The target is a sigma-70 family RNA polymerase sigma factor from an unclassified Nocardioides.

Target sequence: MVSEVDDWLVSIAPTLLAYFVRRVVSAEDAADLLGETLLQLWRRADALLDDPHDARMYAFGVARNVLRGHRRTNQRRSALAGRLRSELSSVDEVAHPADERVMDLRAALDRLKPIDQEILRLVHWDGLSLVETATVIGMREATVRSRYHRVRARLRQQLE

Starting minibinder: MSFLFILNKVARFVPKIFKGDSEEDEFLYALLMVLEGDDPEGEEEIIERNKKRNEEFEEEIKKEFKAALKEA

Folding the sequences together gives this model.
Amino acid sequence: MVSEVDDWLVSIAPTLLAYFVRRVVSAEDAADLLGETLLQLWRRADALLDDPHDARMYAFGVARNVLRGHRRTNQRRSALAGRLRSELSSVDEVAHPADERVMDLRAALDRLKPIDQEILRLVHWDGLSLVETATVIGMREATVRSRYHRVRARLRQQLE
Amino acid sequence: MSFLFILNKVARFVPKIFKGDSEEDEFLYALLMVLEGDDPEGEEEIIERNKKRNEEFEEEIKKEFKAALKEA
Repeated sequence: MVSEVDDWLVSIAPTLLAYFVRRVVSAEDAADLLGETLLQLWRRADALLDDPHDARMYAFGVARNVLRGHRRTNQRRSALAGRLRSELSSVDEVAHPADERVMDLRAALDRLKPIDQEILRLVHWDGLSLVETATVIGMREATVRSRYHRVRARLRQQLE
Repeated sequence: MSFLFILNKVARFVPKIFKGDSEEDEFLYALLMVLEGDDPEGEEEIIERNKKRNEEFEEEIKKEFKAALKEA
């Protein structure tokens, strides 16, 4: 009974940790967000264990909501940290061809609407399909697919 | 294993995994490769490659997490 829920939480924790470490600047924030996410999942575990794939996507949705709440509460701090990291990367990078194109891509990504940035990160960083991304974000699959293709085309054009 | 035990291990475990921003560079390189090789039929292959890369990262985290759980 309890061990099945505990086993599932242990199994999903690495996935959720990967999600958070990619999106926050400190280990303390990642640990806090993971803990809150695991707590919310623990409260609903019985309903979640009926369908493991749906449980995984639900877990991403909870993690996303926890992160968005965190960012809203700590908006000033997160913006400053991101700005400093971006500026340091620009200054300290020793140029070779791949690094220059990567820096251009990062700048282009930063100019996209937040939702488009999120779609690209969920797909290319977290490894979600477009259908799964749509579920996590709460958008229609057709809308996510259309935005994904448009944004890829736009980025490709900007980097030429 | 109780939920409180899991939470306690999370607090001690996360700093060991959280090493910096180098994974973001890997993400950006992977995305750059996709943008340079755009092929409509390759979308499923791109998604599968991203999934496998993420699974490798998650497996590394899983191994460290299991070690932390046994550290009691």

Every gain, loss or lack of change described here is a computed estimate rather than a measurement, and so are the structures.

Round 1 swaps binder proline 15 to tryptophan, leucine 35 to tryptophan, glutamate 43 to isoleucine and phenylalanine 65 to isoleucine. On the target, the proline touches Ala27, the leucine Leu105, Arg152 and Leu155, the glutamate His149, and the phenylalanine Val10, Ala13 and Pro14. Predicted binding is about the same, so the starting design remains the current lead. Binder Trp15 spreads over target Val21 and Val24 through Ala27, and Trp35 shifts toward target Leu159, but binder Phe3 loses much of its packing. Gains and losses may cancel.

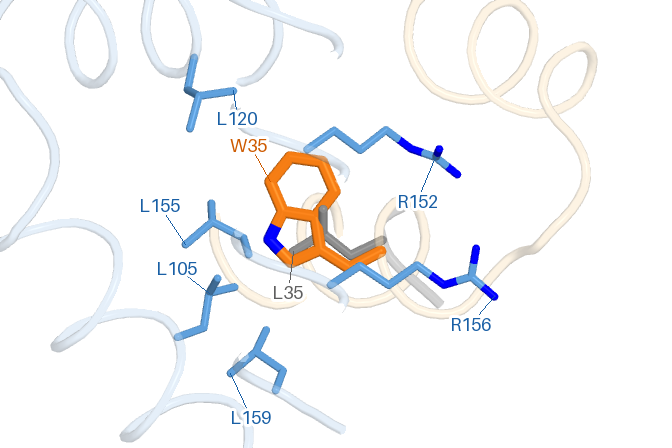
Binder leucine 35 (gray) to tryptophan (orange), with target residues in blue, including Leu105, Leu155 and Leu159. The close-ups each come from a single predicted structure, whose polar contacts are dashed; the discussion ignores those that don't recur across predictions.

Round 2 changes phenylalanine 18 to methionine in the binder's first helix, where the ring lies against target Val21 and Val24 through Ala27. The swap is predicted to boost binding and joins the current lead. Methionine keeps target Val21, Ser26 and Ala27, and its flexible chain may fit this turn more easily than a rigid ring.

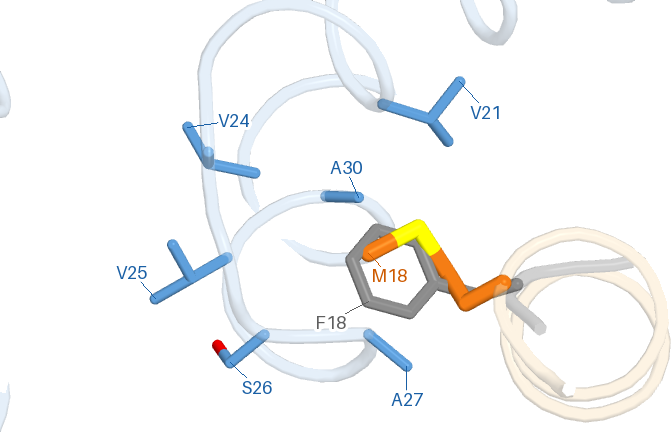
Binder phenylalanine 18 to methionine, beside target Val21, Ser26 and Ala27.

Round 3 combines leucine 28 to aspartate, leucine 31 to phenylalanine, glutamate 36 to alanine and glutamate 58 to tyrosine. The leucines cover the patch around target Leu105, while the glutamates pair with target Arg101 and Arg56, respectively. The modelled interaction gets much weaker, and the swaps are dropped. No reliable pose emerges, though placing a charge on a hydrophobic patch and removing salt bridges are plausible causes.

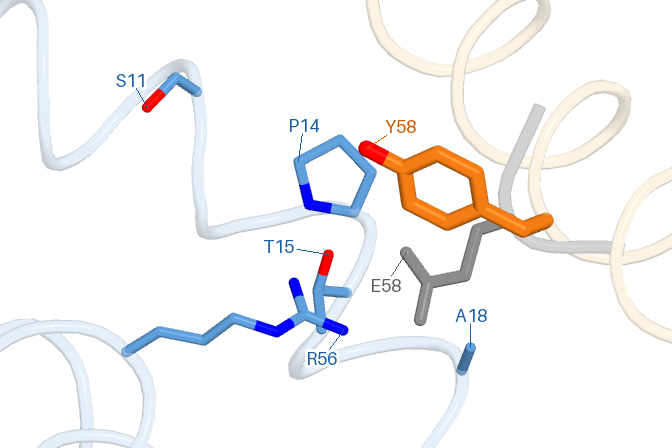
Binder glutamate 58 to tyrosine, with target Thr15 and Arg56.

Round 4 swaps methionine 1 to proline, isoleucine 6 to leucine, leucine 28 to phenylalanine and methionine 33 to tyrosine. The first grazes target Asp6, the second touches Val10, the third rests on Val102, Leu105 and Arg106, and the fourth has no consistent partner. The modelled interaction gets stronger, and all four enter the current lead. Binder Leu6 and Phe28 keep the same partners, while binder Ser2 and Phe3 gain hydrogen bonds to target Asp6. A better seated helix start or fuller packing by the ring could be responsible, but no swap is tested alone.

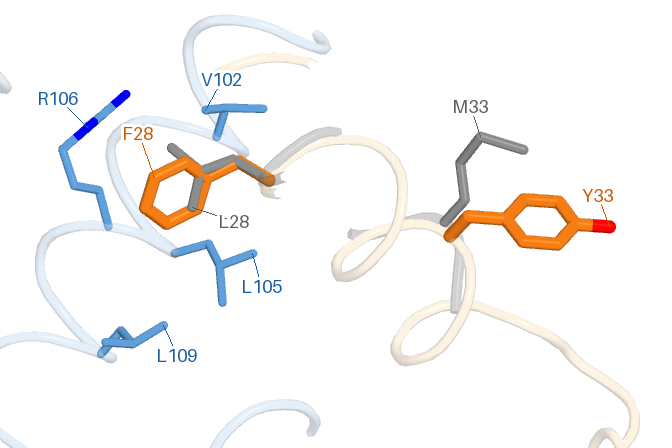
Binder leucine 28 to phenylalanine and methionine 33 to tyrosine, with target Val102, Leu105 and Arg106.

Round 5 tries leucine 6 to phenylalanine, aspartate 21 to threonine, isoleucine 46 to aspartate and glutamate 58 to threonine. On the target, the leucine meets Val10, the aspartate hydrogen-bonds to Ser89, the isoleucine skims Arg152, and the glutamate holds Thr15 and Arg56. Predicted binding falls sharply, and the set is discarded. Binder Phe6 adds packing and Asp46 pairs with target Arg152, but neither threonine keeps the old polar bonds, which may matter more.

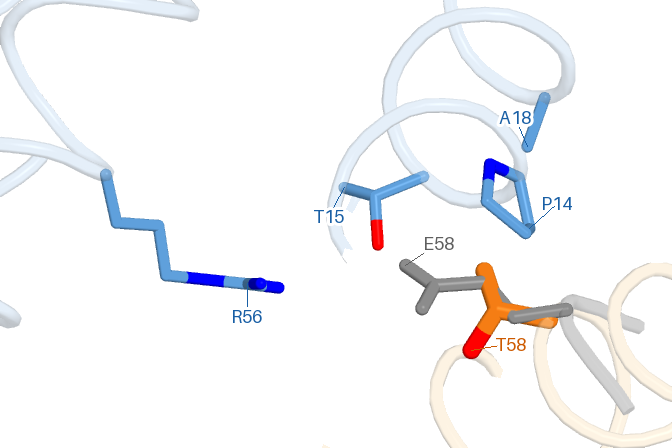
Binder glutamate 58 to threonine, near target Pro14, Thr15 and Arg56.

Round 6 changes glutamate 36 to leucine, at a site that forms a salt bridge with target Arg101. This is predicted to diminish binding, so glutamate stays. Leucine only brushes target Arg101 and Leu159, making the lost charge pair the likely cause, although distant hydrogen bonds to target Asp6 also disappear.

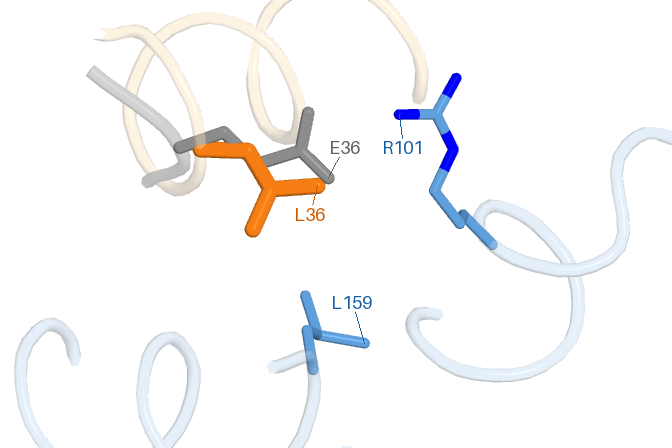
Binder glutamate 36 to leucine, with target Arg101 and Leu159.

Round 7 shortens isoleucine 17 to valine, where the binder leans on target Val21. The modelled interaction weakens, and the current lead stands. Valine touches both Leu17 and Val21 of the target, so local contacts do not explain the decline.

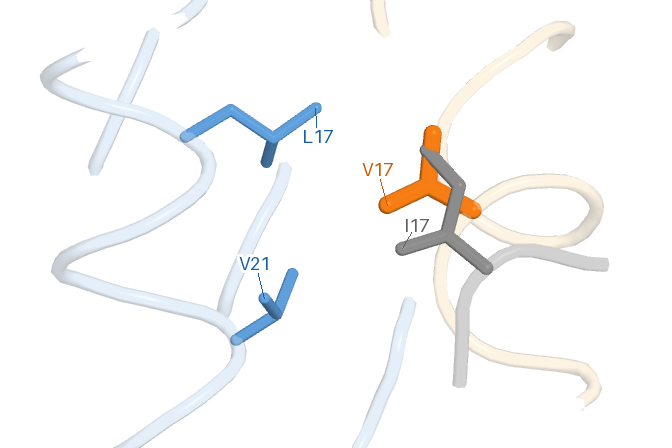
Binder isoleucine 17 to valine, beside target Leu17 and Val21.

Round 8 swaps phenylalanine 3 to leucine, phenylalanine 27 to asparagine, tyrosine 29 to methionine and glutamate 36 to leucine. The first ring sits among target Leu9, Leu38, Leu39 and Trp42, and the second against Leu109, His124 and Trp125. The tyrosine contacts target Ala98, Asp99 and Val102, and the glutamate Arg101. A large drop in predicted binding rules the set out. Binder Leu3 retains only target Leu39, Asn27 only target Trp125, and the other two hardly make contact. Lost aromatic packing probably adds to the cost of the salt bridge.

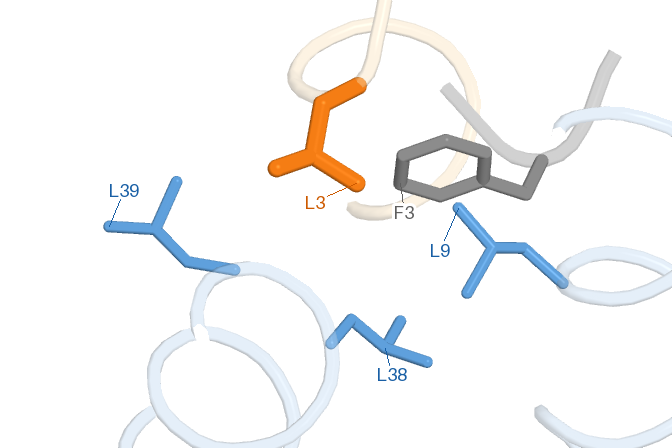
Binder phenylalanine 3 to leucine, with the old binder overlaid on the new pose near target Leu9, Leu38 and Leu39.

Round 9 changes phenylalanine 65 to lysine in the binder's third helix, where the ring covers target Ala13, Pro14 and Leu17. The swap is predicted to diminish binding greatly and is not kept. The binder can no longer be placed with confidence, presumably because this nonpolar surface offers nothing to offset a buried charge.

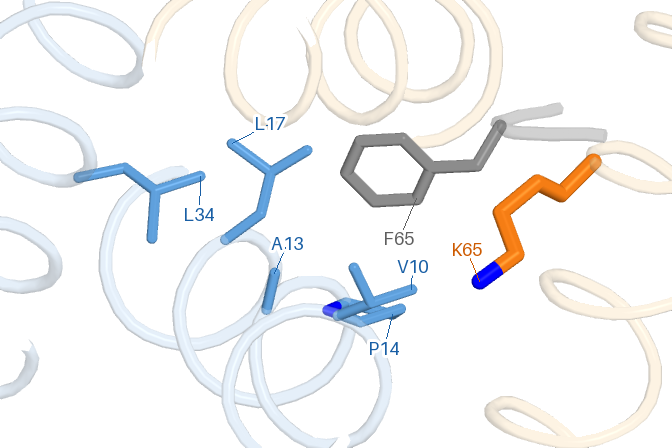
Binder phenylalanine 65 to lysine, with target Ala13, Pro14 and Leu17.

Round 10 lengthens aspartate 25 to glutamate, altering a salt bridge partner of target Arg106. Computed binding holds steady, and aspartate is retained. Glutamate gives up the bridge and lies near the like charge of target Asp99, which suggests that this pairing contributes little.

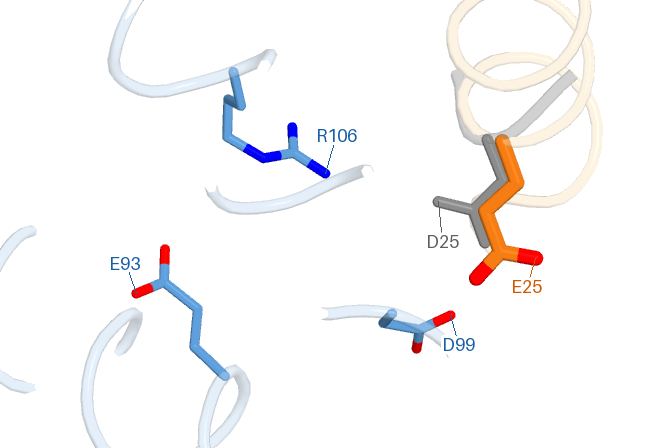
Binder aspartate 25 to glutamate, among target Glu93, Asp99 and Arg106.

Round 11 combines valine 10 to tryptophan, phenylalanine 28 to leucine, leucine 35 to aspartate and phenylalanine 65 to isoleucine. The valine touches target Ala31 and Leu34, the next two share target Leu105, and the last covers target Ala13, Pro14 and Leu17. The modelled interaction gets far weaker, leaving the current lead in place. Tryptophan moves to target Leu17, aspartate makes no lasting contact, and both smaller hydrophobes cover less. Since binder Leu28 and Ile65 appear in earlier designs without such a fall, the tryptophan and aspartate are the stronger suspects.

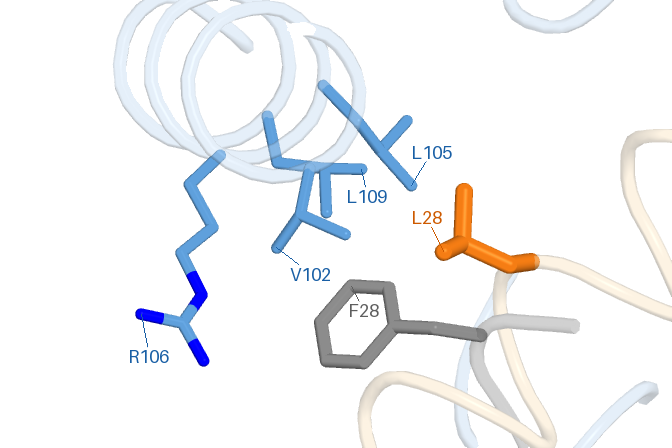
Binder phenylalanine 28 to leucine, facing target Val102, Leu105 and Arg106.

Round 12 swaps proline 1 to alanine, serine 2 to aspartate, leucine 6 to methionine and valine 14 to alanine. On the target, the proline grazes Asp6, the serine hydrogen-bonds to it, the leucine touches Val10, and the valine meets Leu17 and Ala27. Predicted binding diminishes, and none is carried forward. Binder Ala1 gains a backbone bond to target Asp6, but binder Asp2 and Phe3 lose theirs, and Ala14 no longer reaches target Leu17. Repulsion between the aspartates and thinner packing may both contribute.

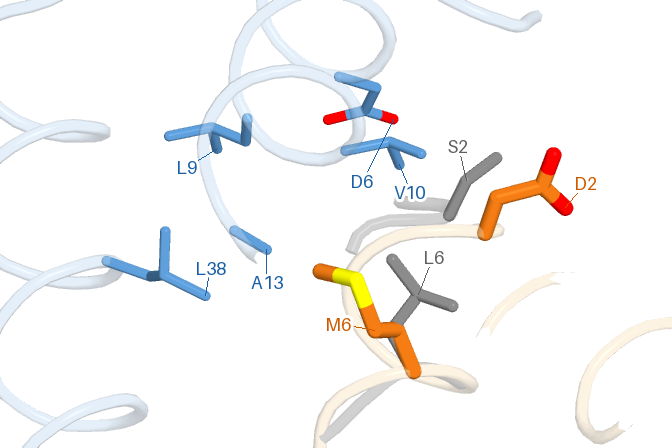
Binder leucine 6 to methionine and serine 2 to aspartate, with target Asp6, Val10 and Ala13.

Round 13 tries phenylalanine 3 to isoleucine, leucine 32 to alanine, glutamate 36 to aspartate and aspartate 38 to tyrosine. The ring occupies the patch by target Trp42, the leucine and glutamate press on target Arg101, and the aspartate skims target Arg156. Binding is predicted to be much weaker, so the set is dropped. The Arg101 salt bridge survives and the tyrosine finds target Arg152, but isoleucine leaves the ring's patch and alanine scarcely reaches the target. Lost hydrophobic contact is the likely explanation.

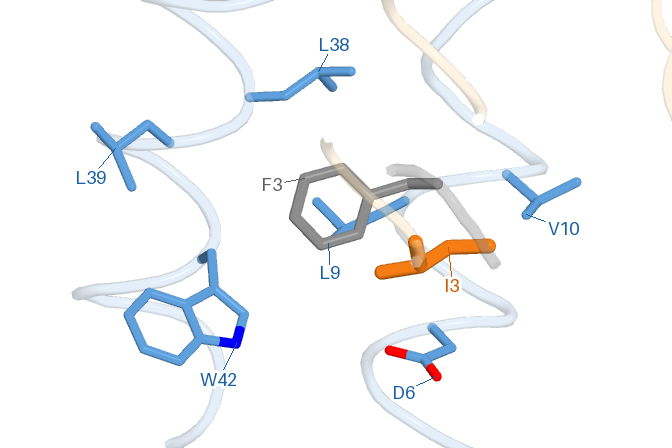
Binder phenylalanine 3 to isoleucine, with target Asp6, Val10, Leu38 and Trp42.

Round 14 changes methionine 18 to leucine, glutamate 24 to alanine, phenylalanine 57 to lysine and isoleucine 61 to tyrosine. The methionine lines the target's Val24 to Ser26 loop, the glutamate pairs with target Arg106, and the other two lie along the target helix between Pro14 and Arg22. The modelled interaction weakens severely, and the current lead stays. No dependable pose results. One possible cause is the lysine, which replaces ring packing with a positive charge beside target Arg22.

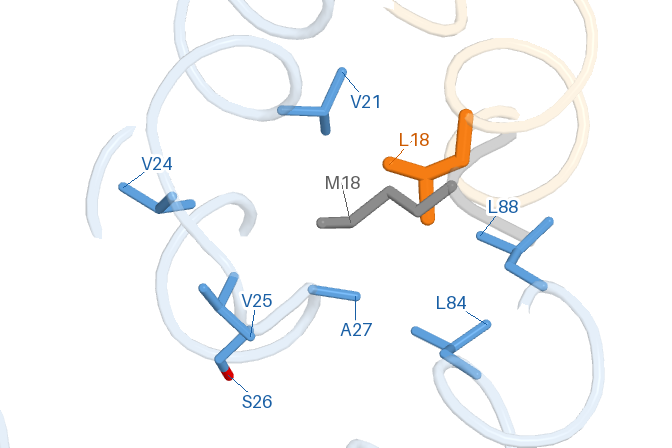
Binder methionine 18 to leucine, near target Val21 and Val24 through Ala27.

Round 15 swaps lysine 51 to arginine, at a position that only brushes target Gly127. Predicted binding is essentially unchanged, and lysine remains. Arginine makes the same glancing contact, as might be expected when charge is conserved at the interface's edge.

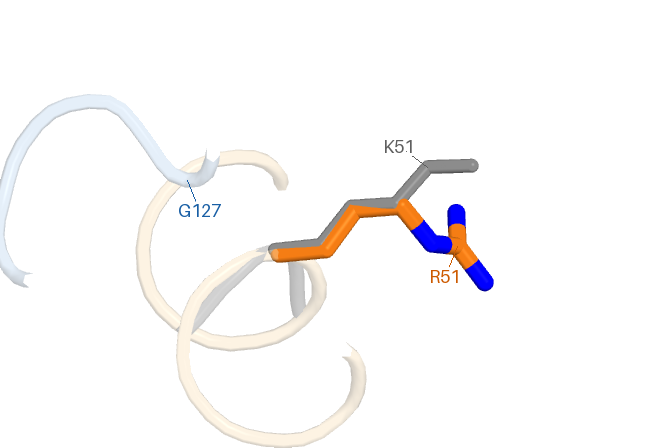
Binder lysine 51 to arginine, beside target Gly127.

Round 16 changes glycine 37 to methionine in a binder loop whose backbone hydrogen-bonds to target Arg156. The swap is predicted to diminish binding and is set aside. The bond persists, so contacts give no explanation. The loop may need glycine's backbone freedom.

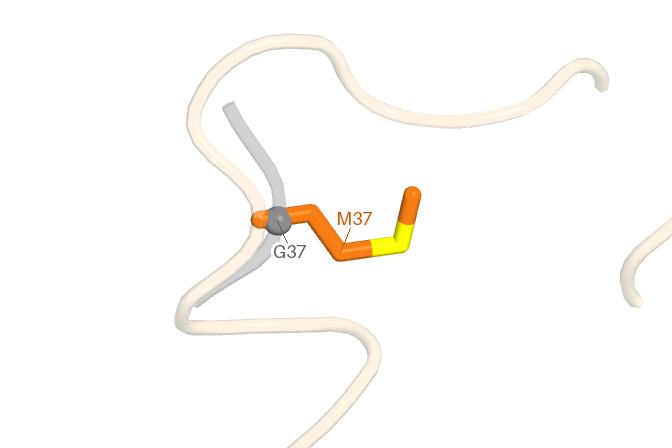
Binder glycine 37 to methionine, with no target residue close enough to draw.

Round 17 combines glutamate 36 to proline, glutamate 43 to aspartate, arginine 53 to valine and lysine 62 to threonine. On the target, the glutamates pair with Arg101 and Arg145, the arginine bonds to the His124 backbone, and the lysine touches Pro14. Computed binding drops steeply, and the swaps are rejected. The pose is too uncertain to read, but proline may distort the end of the binder's second helix as well as removing a salt bridge.

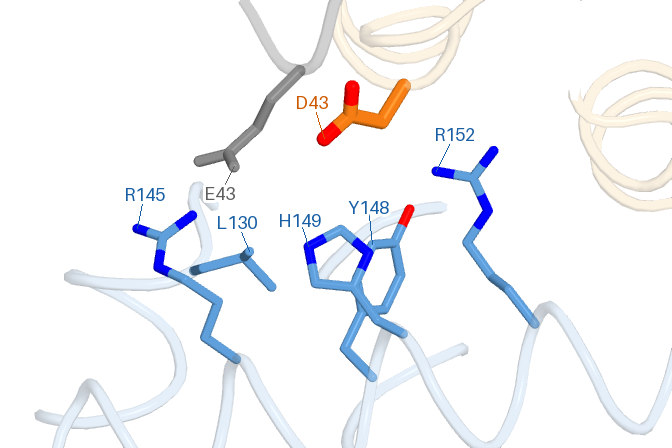
Binder glutamate 43 to aspartate, with the variant overlaid on the earlier pose near target Leu130 and Arg145.

Round 18 swaps asparagine 54 to serine, where the amide hydrogen-bonds to target Arg22 and the backbone of target Asp126. The modelled interaction stays about level, so asparagine is kept. Serine makes the same bonds, suggesting that a smaller polar side chain suffices.

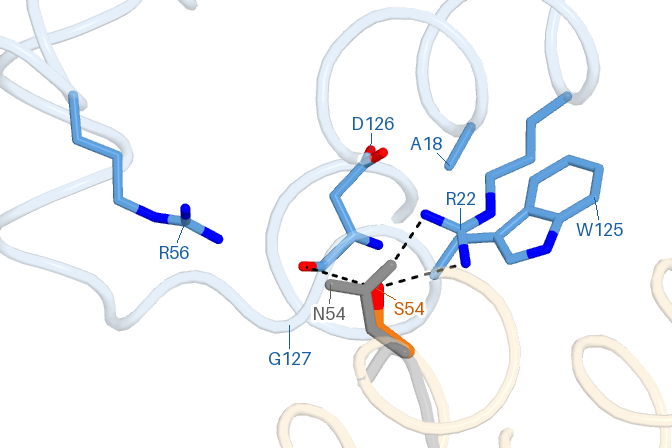
Binder asparagine 54 to serine, with target Arg22 and Asp126.

The best design comes from round 4 and is predicted to bind far better than the start. It carries methionine 1 to proline, isoleucine 6 to leucine, phenylalanine 18 to methionine, leucine 28 to phenylalanine and methionine 33 to tyrosine.

Final sequence: PSFLFLLNKVARFVPKIMKGDSEEDEFFYALLYVLEGDDPEGEEEIIERNKKRNEEFEEEIKKEFKAALKEA

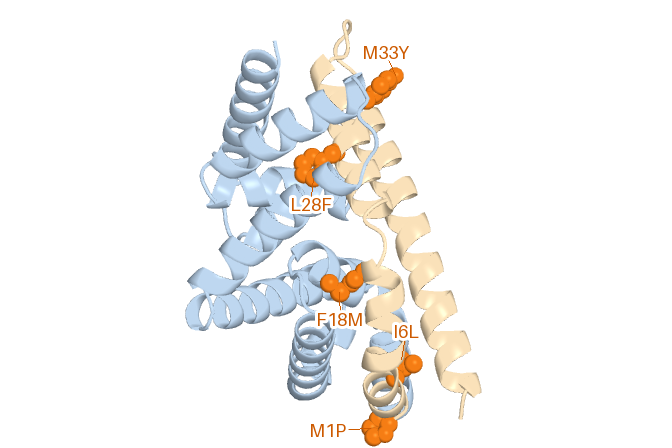
The final complex, with the target pale blue, the binder pale orange and side chains that differ from the start as orange spheres.

Against this target, the predictions favor hydrophobic contact from all three binder helices. Single swaps support phenylalanine over lysine at binder position 65, against target Ala13, Pro14 and Leu17, and support flexible Met18 and full-sized Ile17 on the binder near target Val21. Combined swaps suggest, less firmly, keeping binder Phe3 by target Trp42, binder Phe27 by target Trp125, binder Phe28, Leu32 and Leu35 around target Leu105, and binder Phe57 and Ile61 by target Ala18.

Around these patches, the predictions favor binder Glu36 opposite target Arg101 and glycine at binder position 37, probably along with binder Ser2 by target Asp6 and binder Glu58 by target Arg56. Binder positions 25, 51 and 54 tolerate the conservative swaps tried. They argue against putting charges on the hydrophobic patches, shrinking the aromatic side chains at binder positions 3 and 27, or trading the salt bridge to target Arg101 for a nonpolar residue.